# Reviewing an antibody interface with a DUF3567 family protein

The target is a small protein of the DUF3567 family, from Betaproteobacteria.

Target sequence: MNLVYVSPQYQVVEYAGERGGFELINRQLGVGTYLRGEMADKFRRSLSDVFQEEPTEELVDEFLGNFDELMRQPAVFH

The site is mostly helical, with strand and loop residues at its edges. It combines a hydrophobic patch with several acidic and basic side chains. The binder is an antibody Fv.

Starting design: VH: QVQLQESGPGLVKPSETLSLTCAVSGHSIGTVDNWGWIRQPPGRGLEWIGSIFSREFAFTNPSLKSRATISVDTSKNQFSLKLNSVTAADTAVYYCARLISLSSKREYWGQGTLVTVSS VL: DIQLTQSPSFLSASVGDRVTIICRASQGILSSLAWYQQKPGKAPKLLIYAASSLQSGVPSRFSGSGSGTEFTLTISSLQPEDFATYYCQQYYVLPRTFGQGTKVEIK

Structure prediction before any mutation:
Amino acid sequence: MNLVYVSPQYQVVEYAGERGGFELINRQLGVGTYLRGEMADKFRRSLSDVFQEEPTEELVDEFLGNFDELMRQPAVFH
Amino acid sequence: QVQLQESGPGLVKPSETLSLTCAVSGHSIGTVDNWGWIRQPPGRGLEWIGSIFSREFAFTNPSLKSRATISVDTSKNQFSLKLNSVTAADTAVYYCARLISLSSKREYWGQGTLVTVSS
Amino acid sequence: DIQLTQSPSFLSASVGDRVTIICRASQGILSSLAWYQQKPGKAPKLLIYAASSLQSGVPSRFSGSGSGTEFTLTISSLQPEDFATYYCQQYYVLPRTFGQGTKVEIK
């Protein structure tokens, strides 16, 4: 597992391997979601775009906020 | 100042595809904004059709049974809606919008465009 | 899908009245609820987000409260320009859904 991003509000963890993907966590609400397959591929590309030019914490948190409507499971990945 | 403007045919025949484009000015469509389509049948309530962000994350209302496709053309700074196999029930005013989220508090709407489905 | 039910569906009130509109969600949505005002022929206008936060440029006579499953929009002193239809909308989980609307008429 690889910690990709952390802020007071969000955490992103990448997992490698054939069934790998991204765990997205809303730290303040204690909920999250897991992106795999095509969704994980899209997320990786989008995250790379956000990180291309020294992003602020505000910019990254705004991007991750679009996924809040998907973060409805207890944050209990490992 | 961000402005959104819908465009497309106002009349579409049954069984054909409804196609709309939202032109965005005053802001580049990027990876953090949530762009949505909402419709309102005449004299009726509002229905969320779907949203797209980061050019590739598109979500549509299951009530439309996969008939809706939302896409972005960053070179033209536009996003679009295609709705297949339309019927009279798809007659509505269609709005494009930049939508709020938990971390984005600014919302912008186009003025809306009436699309009538009729023979 | 989360169903939002507004009450009343229609009301008639005088200028200066205190008006209260209720939105009930079919399941808990925390505070991820917005209120919109729509005048005839116009796009909806966001009034309140996060259940109780007033959008920039919206008069302070508008206020929102509630969390979980029951939410209230209040207009403390109704003005002639407040004749409109009001919608609640949840953005807690996809698909986003709207209430059926409350039409407010000024006597």

Every structure and outcome here is a prediction, and none rests on a binding measurement. The prefixes H: and L: mark the binder's heavy and light chains, and unprefixed residues belong to the target. Numbering is sequential along each chain. Each step edits the parent, the best design so far, and is compared with it.

## CDR-H2 and the hydrophobic patch

Step 1, H:F53W/H:F57Y, is disfavored by the calculation. Both positions lie in CDR-H2, facing the patch formed by M39, F43, F67 and L70. Tryptophan at H:53 covers N66 and F67, as phenylalanine does. Tyrosine at H:57 gains hydrogen bonds to S46 and the backbone of K42 and F43, but stops packing against F43. Burying a hydroxyl may be a poor trade for that nonpolar contact, though either edit could be responsible.

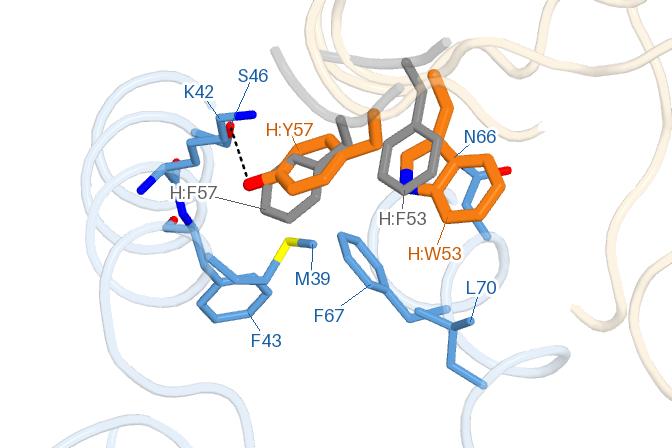
H:F53W and H:F57Y near M39, K42, F43, S46, N66 and F67, with old side chains in gray, new ones in orange and target residues in blue. In every panel, a dashed line is a polar contact in that particular model; some don't hold up in repeat predictions, and the text doesn't count them.

Step 2 makes H:S54A/L:L94F, which the calculation favors, and this design becomes the parent. In CDR-H2, H:S54 only grazes S46 and F63, whereas the alanine's backbone hydrogen-bonds to S46. In CDR-L3, L:L94 rests against E69, and the larger phenylalanine also reaches L70. Both changes plausibly improve the fit around the patch, and their shares cannot be separated.

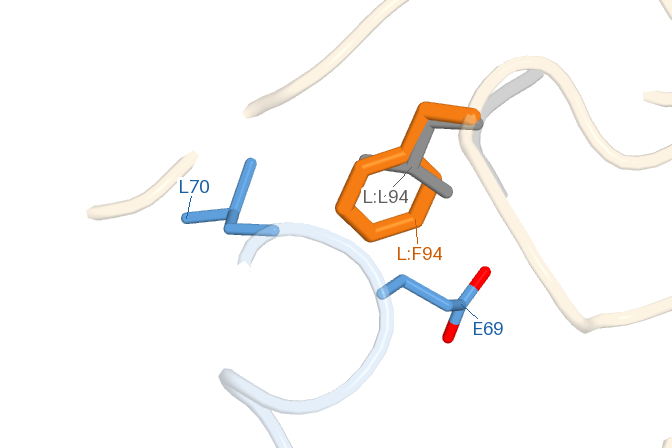
L:L94F beside E69 and L70.

## The loops along the F63 helix

In step 3, H:F53Q/H:S103Y is disfavored. Glutamine at H:53 hydrogen-bonds to the N66 backbone but gives up the ring's contact with F67. In CDR-H3, H:S103 lies against E62 and bonds to its backbone; tyrosine drops that bond and spreads over Y10, D61, E62 and G65. The link from H:A54 to S46 also disappears.

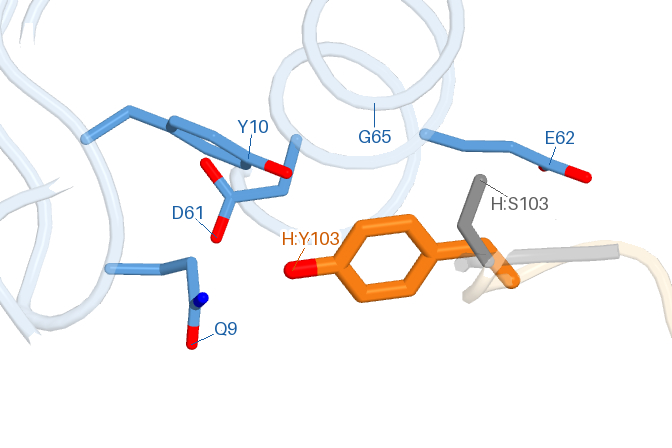
H:S103Y among Q9, Y10, D61, E62 and G65.

Step 4 tests H:S103Y alone, and the calculation is indifferent, so the parent stays. Here the tyrosine leaves E62 to lie against Q9 and Y10, with a hydrogen bond to Q9. One set of contacts seems to substitute for another. This points to H:F53Q as the likelier cost in step 3, although the tyrosine sits differently in the two models.

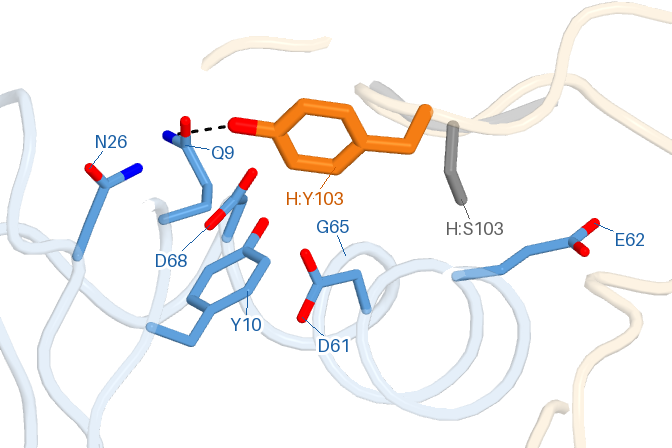
H:S103Y with Q9, Y10, E62 and neighboring target residues.

H:A54G, in step 5, comes out about level and is not kept. The hydrogen bond to S46 survives, as it can when the backbone supplies it. H:V32 loses contact with E62 and H:E56 loses its backbone bond to K42, without evident penalty. The alanine methyl appears dispensable in this parent.

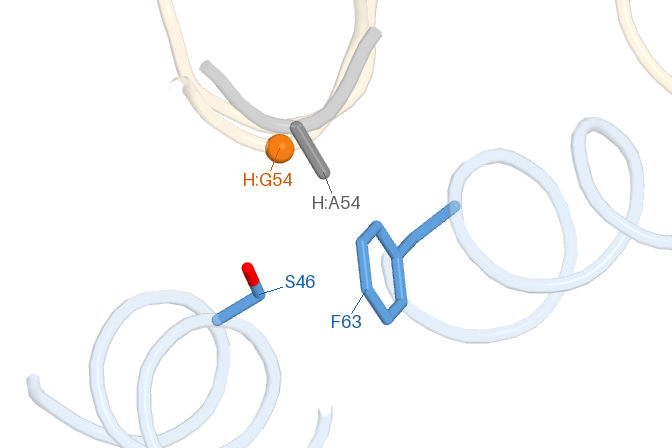
H:A54G near S46 and F63.

Step 6, H:S103H, is neither favored nor disfavored, and serine stays. Histidine exchanges the E62 contacts for hydrogen bonds to Q9 and Y10 and packing against Y10. With serine, tyrosine and histidine faring alike, H:103 looks like a tolerant edge position.

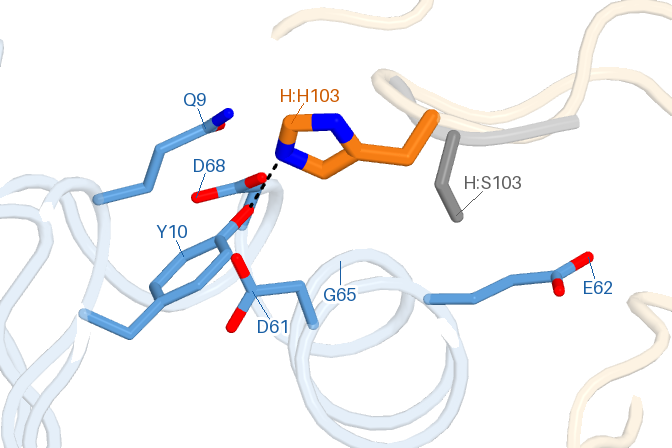
H:S103H with Q9, Y10, D61 and E62.

## The contacts around D49 and E69

Step 7 introduces H:R55H/L:R96Y, and the calculation strongly disfavors it. In the parent, H:R55 of CDR-H2 forms a salt bridge with D49, and L:R96 of CDR-L3 forms one with E69. Histidine makes no lasting target contact, while tyrosine packs and hydrogen-bonds against E69 without a countercharge. The bond from H:A54 to S46 goes too, and new contacts to N66 and E69 do not compensate. Losing both charge pairs is the likely cause, though their separate worth is unknown.

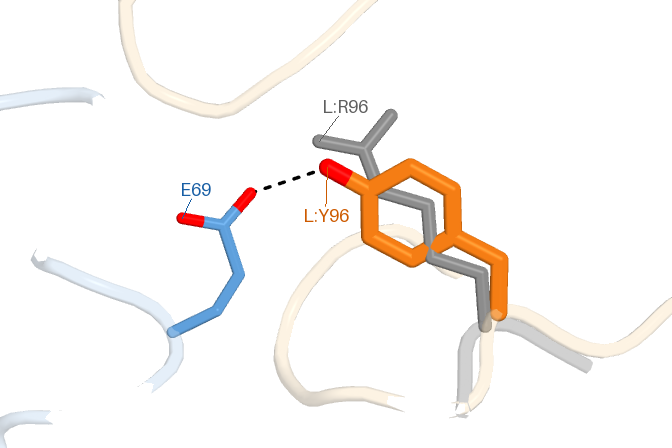
L:R96Y next to E69.

Step 8, H:A54F/L:R96K, is disfavored. Lysine preserves the salt bridge to E69. Phenylalanine at H:54 touches S46, D49, V50 and F63, but the backbone bond to S46 is gone. The ring may be too bulky for the loop to sit as before, or lysine may be an imperfect substitute for arginine. More contact does not by itself make a better design.

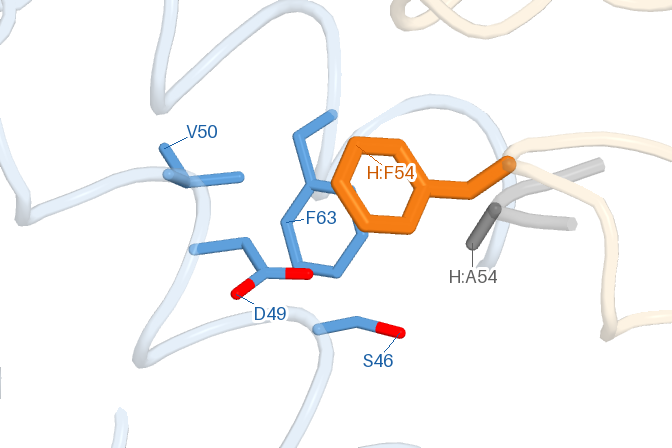
H:A54F among S46, D49, V50 and F63.

For H:E56R/H:R98Y in step 9, the calculation shows no real preference, and the parent is retained. H:E56 in CDR-H2 pairs with R45. Arginine instead bridges to D49 and hydrogen-bonds to S46, keeping the K42 contacts but bringing its positive charge close to R45. With opposite charges nearby on the target, this position can apparently find a partner with either sign. In CDR-H3, H:R98 only brushes E62, and tyrosine there has no stable contact.

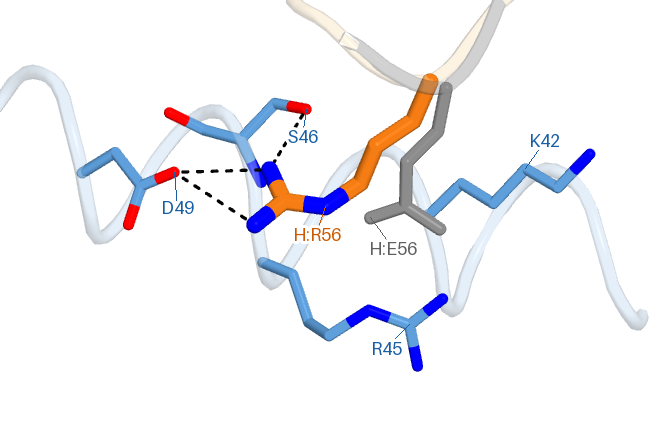
H:E56R with K42, R45, S46 and D49.

## The surface from E62 to R72

The calculation disfavors step 10, H:F53Y/L:Y91G. Tyrosine at H:53 still covers N66 and F67 and adds a hydrogen bond to the N66 backbone. L:91, in CDR-L3, has only marginal target contact as either residue. H:E56 loses its bond to K42 and H:D33 sits near the like-charged E62, but both also happen in the neutral step 5. The contacts thus explain little; glycine may deprive the loop of internal support.

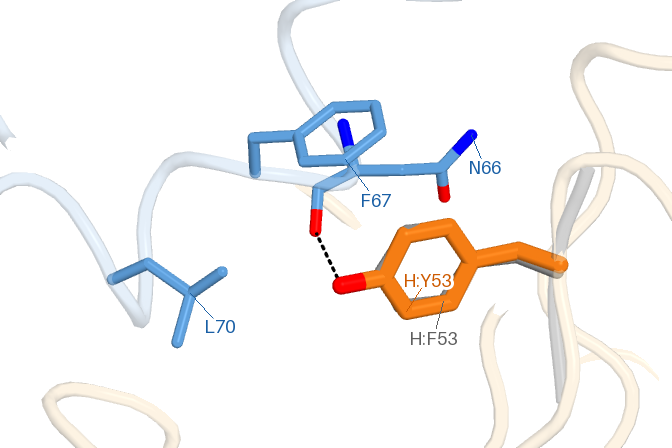
H:F53Y near N66, F67 and L70.

Step 11, H:N34K/H:L102K, is favored by the calculation and becomes the parent. H:N34 in CDR-H1 scarcely reaches N66, whereas lysine lies along it and forms a salt bridge with E69. In CDR-H3, H:L102 rests on D68; lysine instead packs against Y10, E62 and G65 and hydrogen-bonds to Q9. Long, positive side chains should suit this acidic stretch, although neither edit is tested alone.

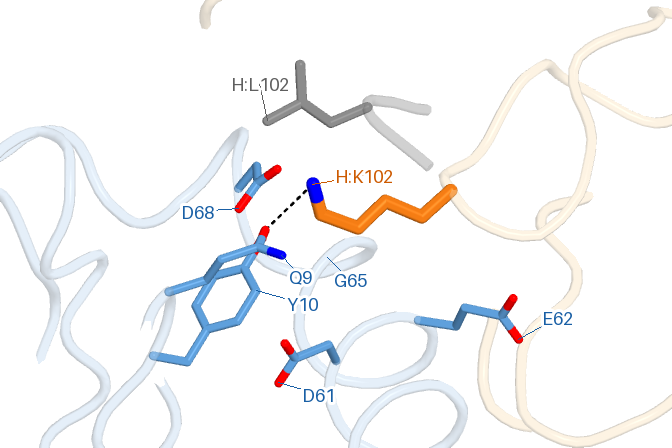
H:L102K near Q9, Y10, E62, G65 and D68, with the old binder superimposed on the new pose.

Step 12 brings H:A54M/L:Y91K, a pair the calculation disfavors. Methionine keeps the contact H:A54 now has with F63 but loses the bond to S46. CDR-H1 also loosens: H:V32 gives up F63 and its backbone bond to N66, and H:K34 stops packing on N66. Lysine at L:91 hardly meets E69. As in step 8, bulk at H:54 may displace its surroundings, though the loss of L:Y91 could also contribute.

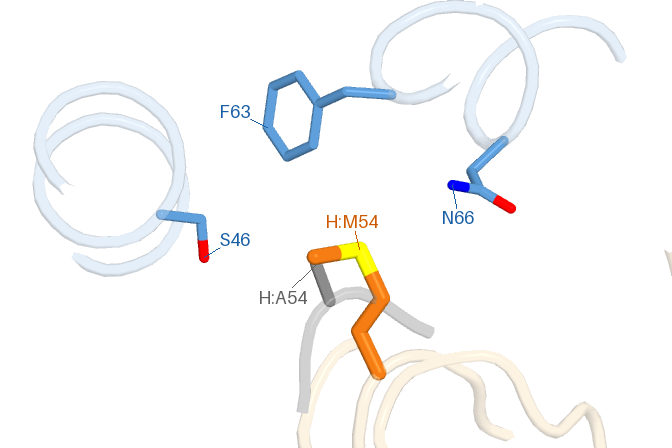
H:A54M with S46, F63 and N66.

L:Y91S/L:V93F, step 13, is heavily disfavored. Serine at L:91 stays as peripheral as tyrosine, and phenylalanine at L:93 rests against R72 just as valine does. Elsewhere, L:F94 loses E69 and H:A54 loses its bond to S46, while contacts to N66, E62 and L29 appear. These shifts do not clearly account for so large a drop. A disturbed CDR-L3 is one possibility, since every design that replaces L:Y91 fares worse, always alongside another edit.

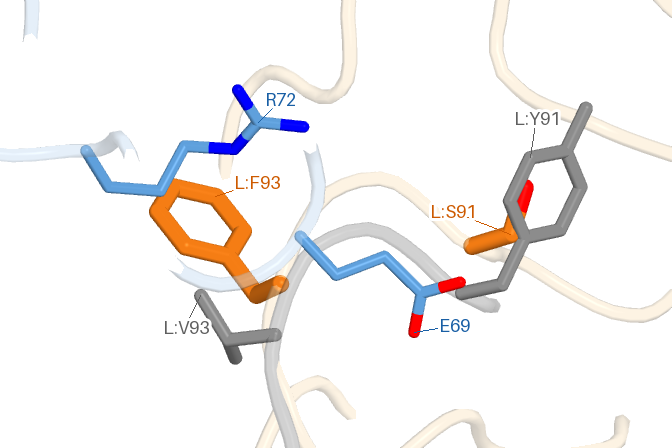
L:Y91S and L:V93F near E69 and R72.

## The helix face around S46

Step 14 is the single edit H:T31I, which the calculation favors, making it the parent. Threonine at this CDR-H1 position touches only V50. Isoleucine keeps that contact and extends to S46 and F63, while H:A54 gains contact with F67. The benefit belongs to this edit, probably because a larger, nonpolar branched side chain better fills the space between V50 and F63.

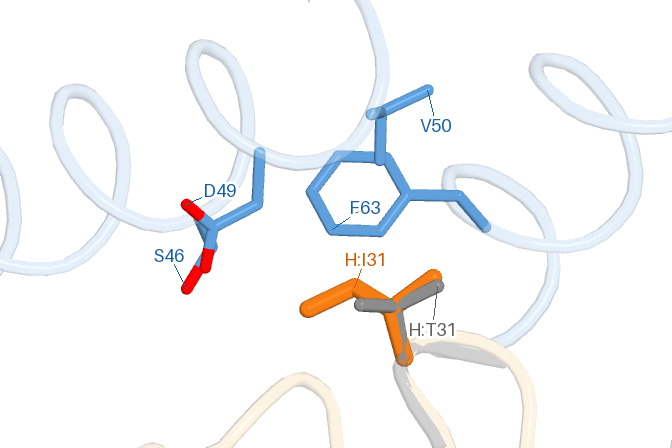
H:T31I among S46, D49, V50 and F63.

In step 15, H:E56Y/L:V93D is disfavored and discarded. Tyrosine at H:56 packs along K42, R45 and S46 and hydrogen-bonds to D49, but forms no salt bridge, unlike glutamate or arginine there. Aspartate at L:93 loses valine's packing on R72 and does not pair with its charge; the acidic E69 is also nearby. Either loss could explain the result.

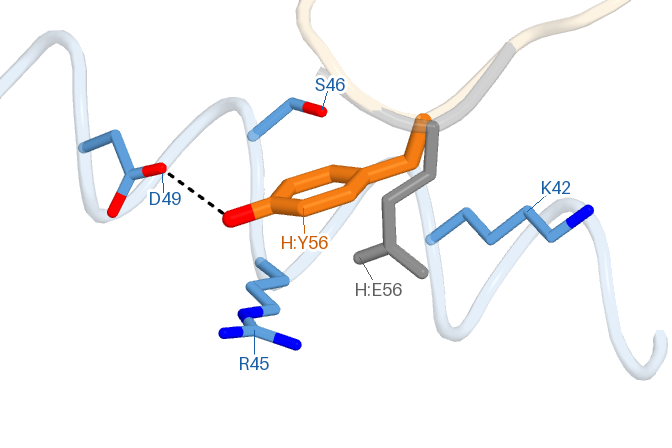
H:E56Y with K42, R45, S46 and D49.

## The resulting interface

The best design is that of step 14, carrying H:T31I/H:N34K/H:S54A/H:L102K/L:L94F. The calculation strongly favors it over the start, and its interface is predicted with confidence.

Final design: VH: QVQLQESGPGLVKPSETLSLTCAVSGHSIGIVDKWGWIRQPPGRGLEWIGSIFAREFAFTNPSLKSRATISVDTSKNQFSLKLNSVTAADTAVYYCARLISKSSKREYWGQGTLVTVSS VL: DIQLTQSPSFLSASVGDRVTIICRASQGILSSLAWYQQKPGKAPKLLIYAASSLQSGVPSRFSGSGSGTEFTLTISSLQPEDFATYYCQQYYVFPRTFGQGTKVEIK

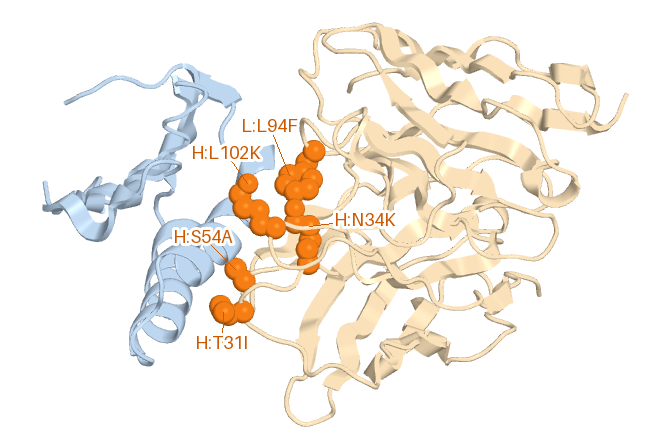
The whole final complex, with the target in pale blue, the binder in pale orange and side chains that differ from the start as orange spheres.

The predictions favor nonpolar coverage of the target's hydrophobic patch. H:F57 lies on L35, M39, F43 and F67, H:F53 on F67, H:F59 on M39 and L70, and L:F94 on E69 and L70. H:I31, the only individually demonstrated gain, covers V50 and F63. Backbone hydrogen bonds from H:V32 to N66, H:A54 to S46 and L:Y92 to R72 complete this core.

Around it, the predictions favor complementary charge: H:R55 against D49, H:K34 and L:R96 against E69, and H:K102 along the surface by E62. H:56 appears to accept either charge when it finds a partner, and H:103 tolerates serine, histidine or tyrosine.

The changes to avoid are inferred from paired edits, so each is provisional. The predictions argue against removing the arginine salt bridges, putting anything bulky at H:54, trading H:F53 or H:F57 for more polar residues, and replacing L:Y91 or L:V93, however modest their target contacts look.